# Nanobody substitutions against an acyl carrier protein

The target is an acyl carrier protein from Streptomyces.

Target sequence: MTVPTVPTREEIVAQLAEILHEVAGVVPAEVTEEKSLVEELDVDSLAMAEVIVVAEERFGIELPEEEMKDMRTVLDIVIRVEKRAAS

Starting nanobody, numbered sequentially along the chain: QVQLVESGGGLVQAGGSLRLSCAASERTSSFLTAGWFRQAPGKEREFVAAINIKYGVTDYADSVKGRFTISRDNNKNTISLQMNSLKPEDTAVYYCAARKSGGRPRLAESYDHWGQGTQVTVSS

Computed backbone of the complex, before any changes:
Amino acid sequence: MTVPTVPTREEIVAQLAEILHEVAGVVPAEVTEEKSLVEELDVDSLAMAEVIVVAEERFGIELPEEEMKDMRTVLDIVIRVEKRAAS
Amino acid sequence: QVQLVESGGGLVQAGGSLRLSCAASERTSSFLTAGWFRQAPGKEREFVAAINIKYGVTDYADSVKGRFTISRDNNKNTISLQMNSLKPEDTAVYYCAARKSGGRPRLAESYDHWGQGTQVTVSS
Repeated sequence: MTVPTVPTREEIVAQLAEILHEVAGVVPAEVTEEKSLVEELDVDSLAMAEVIVVAEERFGIELPEEEMKDMRTVLDIVIRVEKRAAS
Repeated sequence: QVQLVESGGGLVQAGGSLRLSCAASERTSSFLTAGWFRQAPGKEREFVAAINIKYGVTDYADSVKGRFTISRDNNKNTISLQMNSLKPEDTAVYYCAARKSGGRPRLAESYDHWGQGTQVTVSS
């Protein structure tokens, strides 16, 4: 059996929904990978920074600070988590 | 446990400036967020400013935007609030607050650790 230990995309989205609820009060059911963090989920820049810090701790990874401006959607966070967790 | 101690309050004329400082009993790098809140007589405590400690990203209440600047110095374990162009409406007790876990940065209920407050009085 060669199942990877890297979390699935679905698991990452579920955990991000938890984090977004905890940090920014987002309704978890509204969190899907295509959602815009600012425009659709009302995550401001301070909340965004805190989501990233919590995600780093939750997934045991580091996300480059300079990439924060490129994280517009939930998927943008997901792909970066996938990349770092696979390392 | 965590102790926060504010300093720098006082009496100042309108248009003047004050710098508040908040000393933490442990490394500020252990906090997720630090902030300043204020409470005027007969009013509820209101959000003034917050800073994410790791990245230095800030947020401000509309009433202080452009006049106040929150900052942190992790080497000195301090959080500061530079207050410029002060108005009589800024008169309040100012509280330093910090938290280690998630929550909504503008809501006082999200903060676990609070200072005793320092009085800022702005005369006209």

Every structure and binding outcome here is a computed prediction; nothing has been measured.

1. Is the nanobody's N52L variant better, worse or tied with the starting design? Result: predicted to be worse. In CDR2, N52 rests against the target's A49 and E50. Leucine keeps both and reaches V53, but the binder's Y55 loses target A49 and I52, and its R104 loses target A24. The bulkier side chain may cost its neighbours more than it gains. The starting design remains the template, meaning the best design so far, on which each variant is built and against which it is judged.

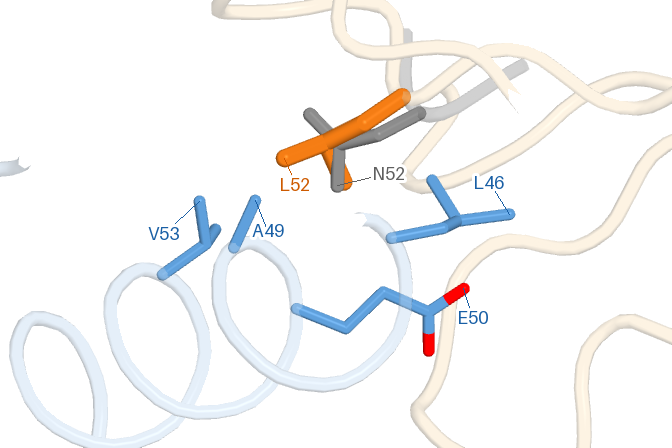
N52L near target L46, A49, E50 and V53, with the old side chain gray, the new one orange and target residues blue. Only one of the repeated predictions is pictured each time, with dashes for its possible hydrogen bonds; only those that persist from model to model count as bonds in the text.

2. Is T33Y harmful or helpful to the complex? Result: very harmful, by prediction. T33, in CDR1, lies against the target's E50 and hydrogen bonds to it. With tyrosine there, the nanobody cannot be placed reliably on the target. Both residues carry a hydroxyl, but tyrosine holds it at the far end of a ring that probably does not fit. T33 stays.

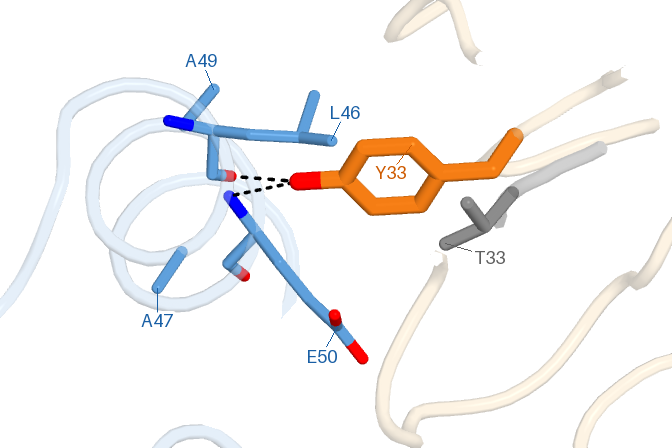
T33Y beside target L46, A47, A49 and E50.

3. Does the L32K variant lose affinity for the target? Result: yes, predicted affinity falls. L32, also in CDR1, sits against the target's E50 and V53, and the lysine variant has no dependable binding pose. A positive charge might seem a natural partner for E50, but leucine's nonpolar fit against V53 may matter more. The template keeps L32.

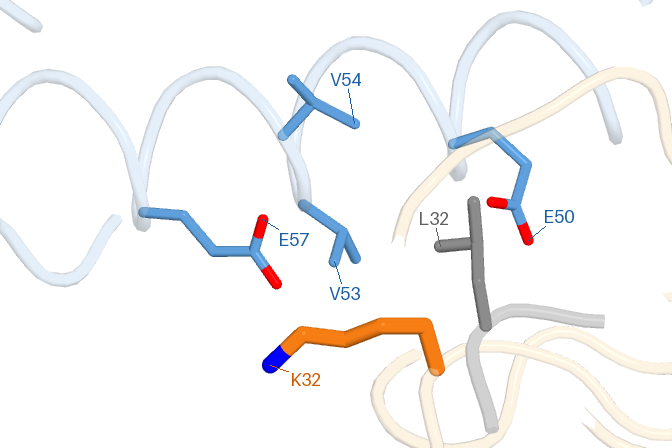
L32K with target E50, V53, V54 and E57.

4. Does R104G come out better, worse or tied? Result: a predicted tie. In CDR3, R104 leans on the target's A24 and G25. Glycine only grazes target V23, while the binder's P105 picks up a contact with target E50. The long, charged side chain appears to add little overall. A tie is not carried forward, so R104 stays.

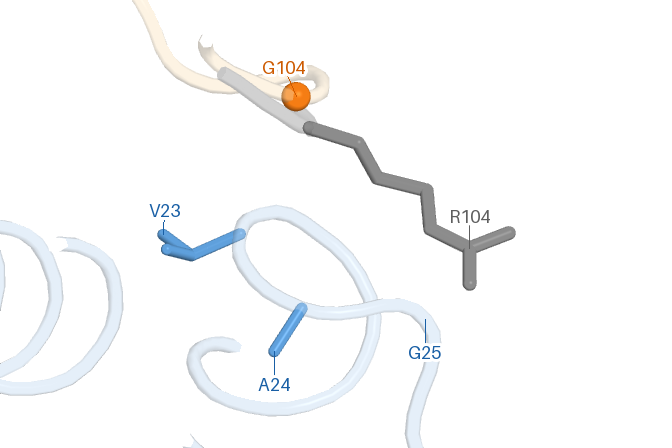
R104G next to target V23, A24 and G25.

5. Does Y55S harm or help the complex? Result: it does great harm to predicted binding. Y55, in CDR2, spreads across the target's A49, I52, V53, E65 and M68 and hydrogen bonds to E56. The serine variant yields no trustworthy placement. Serine retains a hydroxyl, but is presumably far too short to cover this patch. The template keeps Y55.

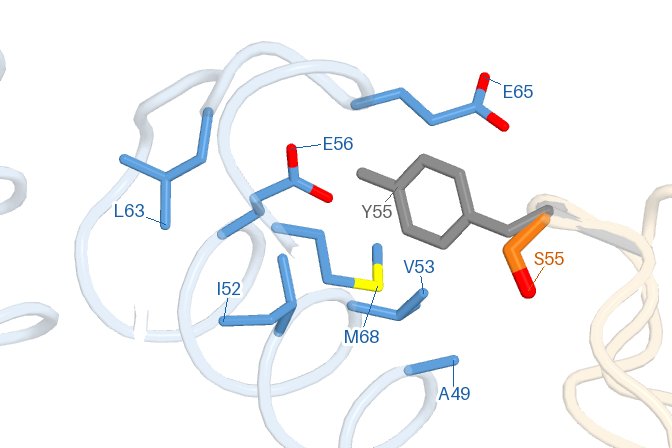
Y55S laid onto the template's pose, with target A49, I52, V53, E56, E65 and M68.

6. Does the Y55I variant lose affinity? Result: yes, it is expected to bind more weakly. Isoleucine holds on to the target's A49, V53 and E65, but gives up I52, M68 and the hydrogen bond to E56. A branched hydrophobic group seems to replace only part of what the broad, flat ring provides. The template is unchanged.

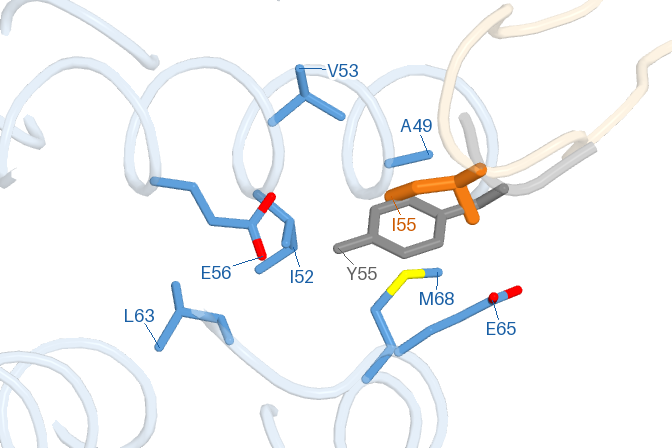
Y55I among target A49, I52, V53, E56, E65 and M68.

7. Is T33I better, worse or a tie? Result: computed to be worse. Isoleucine still meets the target's E50 and adds L46, but cannot make threonine's hydrogen bond. The binder's R104 also slips off target A24. Taken with T33Y, this suggests that the position needs a hydroxyl on a short side chain. T33 is retained.

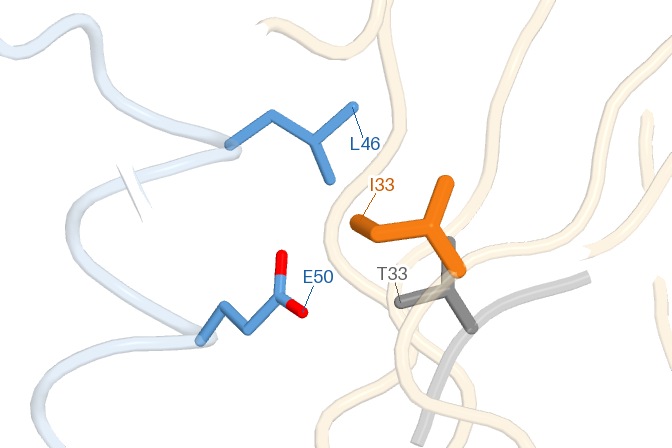
T33I alongside target L46 and E50.

8. Is Y55V harmful or helpful? Result: harmful to modelled binding. Of tyrosine's partners on the target, valine keeps only A49 and E65, losing I52, V53, M68 and the bond to E56. As with isoleucine, hydrophobic character apparently cannot make up for a shorter reach. Tyrosine remains in the template.

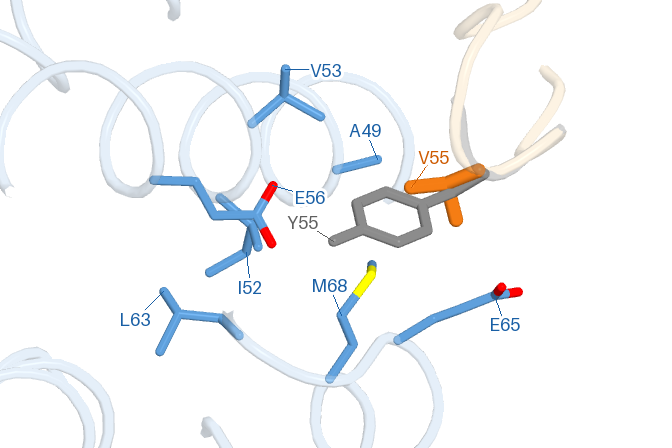
Y55V facing target A49, I52, V53, E56, E65 and M68.

9. Does the G102P variant lose affinity for the target? Result: no, it gains a great deal of predicted affinity. G102, in CDR3, only brushes the target's E22 and V23, whereas proline settles against E22 and V54. Next door, the backbone of the binder's G103 gains a hydrogen bond to target E50, although R104 loses target A24. Proline adds nonpolar surface and restricts the backbone, so it may both fill a gap and hold the loop in a useful shape. G102P enters the template.

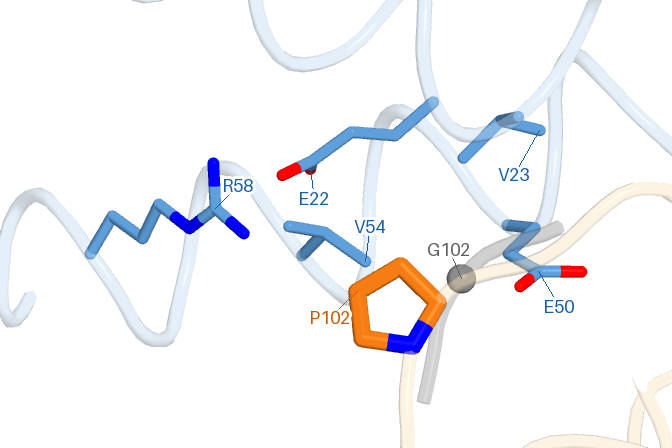
G102P with target E22, V23, E50, V54 and R58.

10. Does R104Q rank better, worse or level with the template? Result: better, by prediction. In this template R104 rests on the target's G25, and glutamine rests on A24 instead. A shorter, neutral side chain may sit more comfortably here while keeping a contact that glycine lacks, though so small a shift does not fully explain the gain. R104Q is carried forward with G102P.

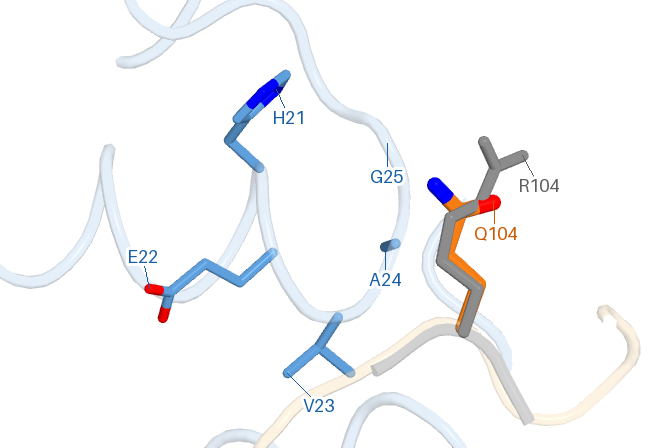
R104Q beside the target stretch from H21 to G25.

11. Is the reversal P102G harmful or helpful to the complex? Result: predicted to be very harmful. Glycine loses the target's E22 and scarcely reaches V54. The binder's G103 loses its backbone bond to target E50 and Q104 leaves target A24, though T33 gains packing against E50. This supports the idea that proline organizes the surrounding loop, and shows that its predicted benefit persists with Q104 present. P102 stays.

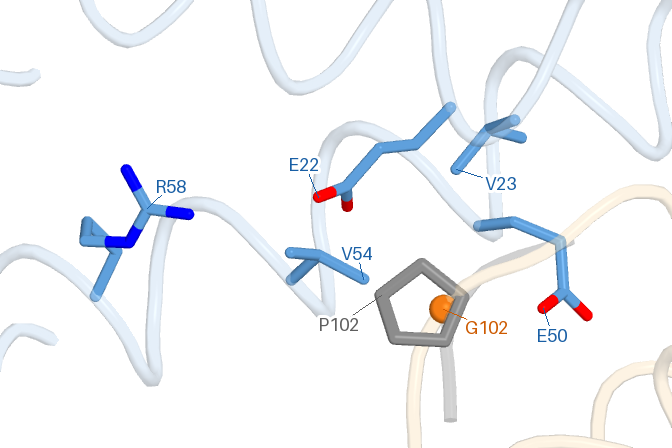
P102G with target E22, V23, E50, V54 and R58.

12. Does G103R cost the nanobody affinity? Result: yes, computed affinity drops sharply. G103 bonds to the target's E50 through its backbone. Arginine loses that bond and makes only glancing contact with E22, V23 and E50, forming no salt bridge with either glutamate. This part of CDR3 may depend on the close approach or unusual backbone angles that glycine allows. The template keeps G103.

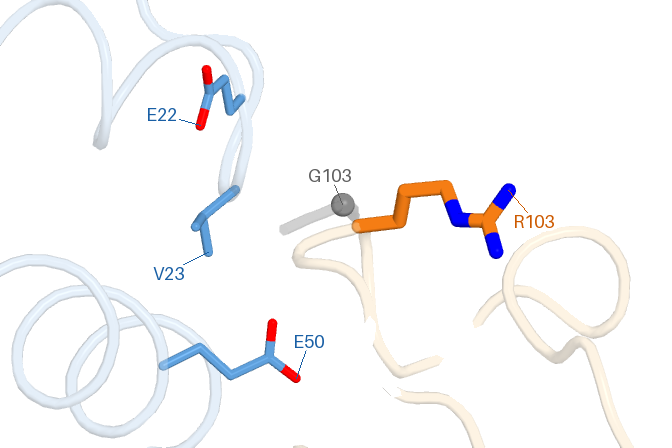
G103R near target E22, V23 and E50.

13. Is the V57L variant better, worse or tied? Result: far worse in the prediction. V57, in CDR2, nestles against the target's S45, L46 and A49. Leucine keeps S45 and A49 but loses L46. The substitution looks conservative, yet it lengthens the side chain and moves its branch point outward, which probably spoils a close fit. V57 remains.

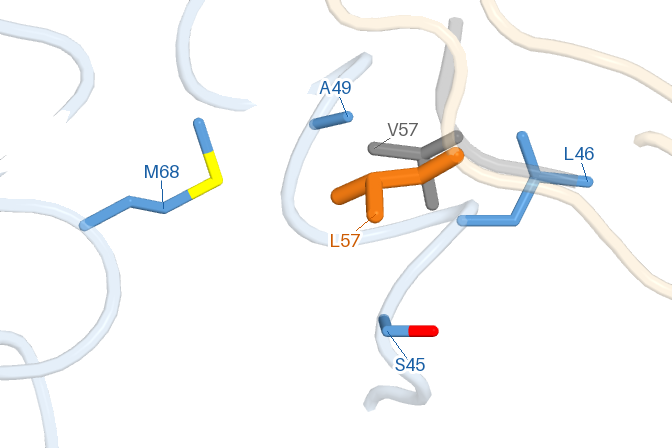
V57L against target S45, L46, A49 and M68.

14. Does L32P harm or help the complex? Result: it badly harms modelled binding. Leucine's contacts with the target's E50 and V53 disappear, and proline finds no lasting replacement. The binder's Y55 gains a hydrogen bond to the backbone of target L63, evidently too little to compensate. Proline may also distort CDR1, but this variant and L32K both point to the value of leucine's nonpolar reach. L32 stays.

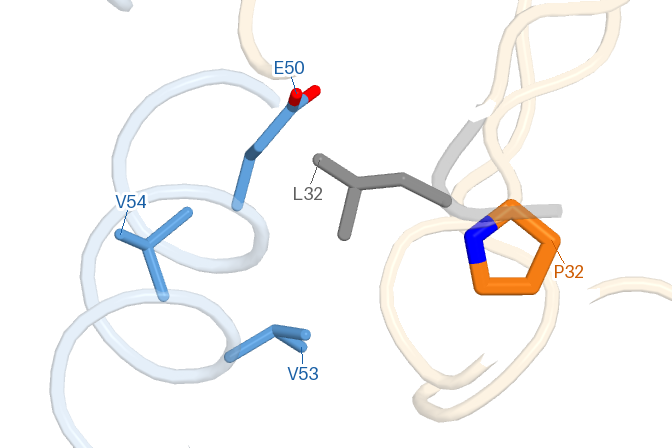
L32P next to target E50, V53 and V54.

15. Does the I51F variant lose affinity? Result: yes, expected affinity declines. At this CDR2 position, isoleucine and phenylalanine alike only skim the target's L46, so the contacts do not explain the loss. One possibility is that the larger ring disturbs packing within the nanobody itself. The template keeps I51.

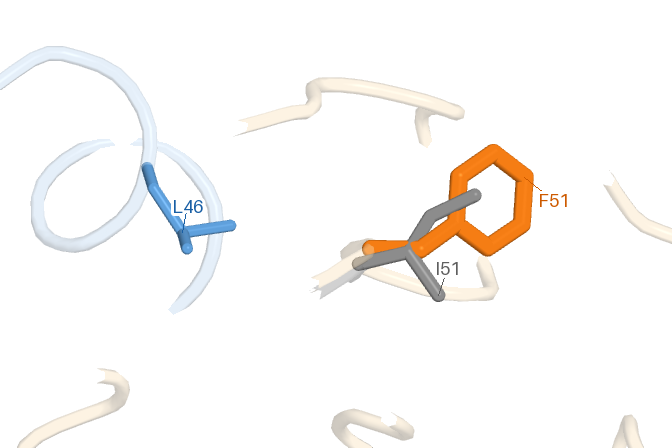
I51F and target L46.

16. Is P105L better, worse or a tie? Result: predicted to be far worse. P105, in CDR3, lies against the target's L46. Leucine keeps that contact and adds A47, but the binder's Q104 comes away from target A24. Accommodating leucine's branched shape may push the loop out of position, despite the added contact. The substitution is dropped.

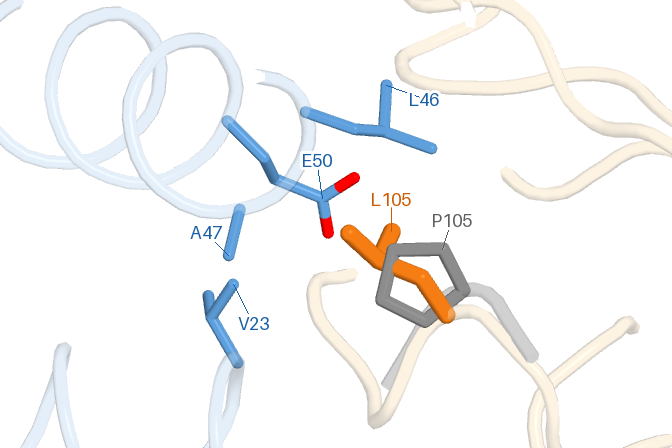
P105L among target V23, L46, A47 and E50.

17. Is P105Y harmful or helpful to the complex? Result: helpful to predicted binding. Tyrosine preserves proline's contact with the target's L46 and extends to D44, lying against it and forming a hydrogen bond. Proline is therefore not essential here. The contrast with leucine suggests that a flat ring with a polar tip suits a spot where a hydrophobic residue adjoins an acidic one. P105Y joins the template.

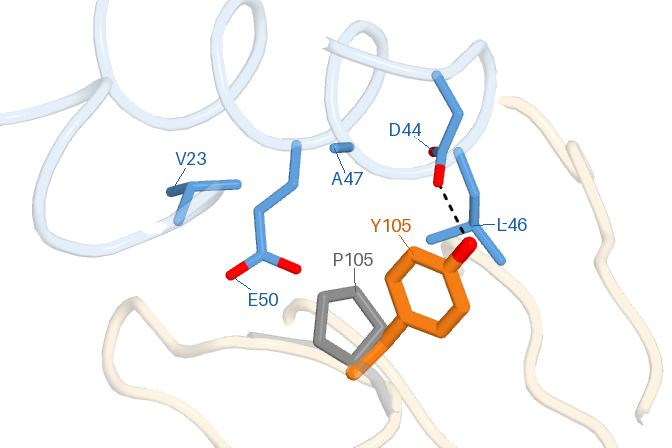
P105Y among target V23, D44, L46, A47 and E50.

18. Does the Y55W variant lose affinity for the target? Result: no, predicted affinity is roughly preserved. Tryptophan keeps the target's A49, E65 and M68, trades V53 for I52 and loses the hydrogen bond to E56. Meanwhile the binder's L32 gains target V54. Given the losses with serine, isoleucine and valine, a large aromatic surface seems to matter more than that particular bond. With no clear gain, Y55 stays.

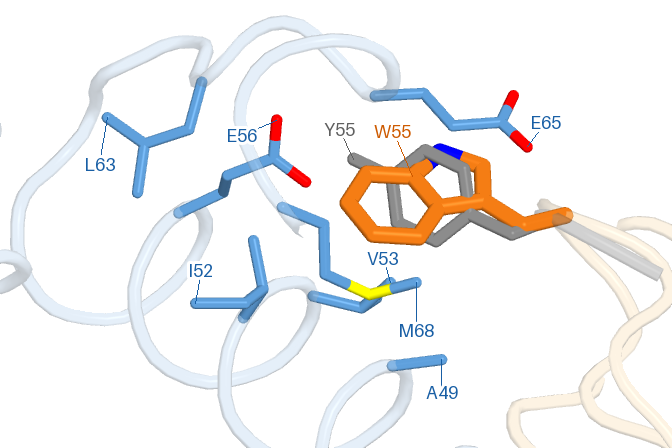
Y55W facing target A49, I52, V53, E56, E65 and M68.

The best design overall carries G102P, R104Q and P105Y, all in CDR3. It is predicted to bind far better than the starting nanobody, and its interface is modelled with confidence.

Final sequence: QVQLVESGGGLVQAGGSLRLSCAASERTSSFLTAGWFRQAPGKEREFVAAINIKYGVTDYADSVKGRFTISRDNNKNTISLQMNSLKPEDTAVYYCAARKSPGQYRLAESYDHWGQGTQVTVSS

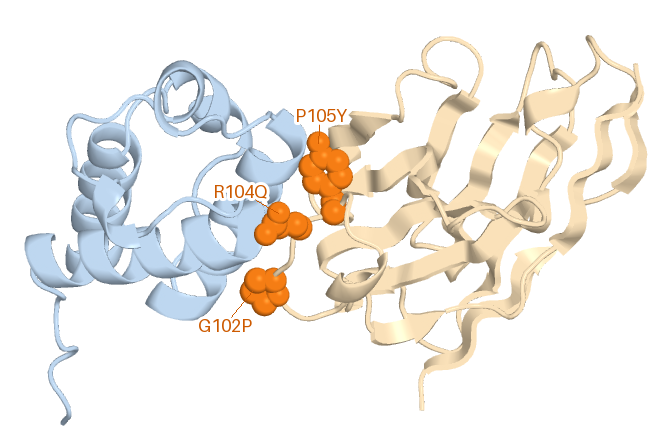
The whole final complex, with the target pale blue, the binder pale orange and the side chains changed by G102P, R104Q and P105Y as orange spheres.

The predictions favor a binder that covers this target's exposed hydrophobic residues and offers well-placed hydrogen bonds to the acidic ones around them. In CDR1, that means leucine at 32 against target V53 and the short, hydroxyl-bearing threonine at 33 bonded to target E50. In CDR2, it means a large aromatic residue at 55 over target A49, E65 and M68, a compact valine at 57 beside target L46, and asparagine in preference to leucine at 52. The binder's K54 and R99 form salt bridges with target E56 and E50 respectively, though no variant tests their worth.

In CDR3, the predictions favor proline at 102 against target E22 and V54, followed by a glycine whose backbone bonds to target E50. Glutamine is preferred at 104, by target A24, and tyrosine at 105, where it spans target L46 and D44.

They argue against shrinking binder position 55, enlarging 33, 51, 57 or 103, and placing proline at 32 or leucine at 105. Nor do they reward adding positive charge at 32 or 103, even with target glutamates close by. On this acidic surface, a side chain's shape and its effect on neighbouring residues appear to count for more than opposite charge alone.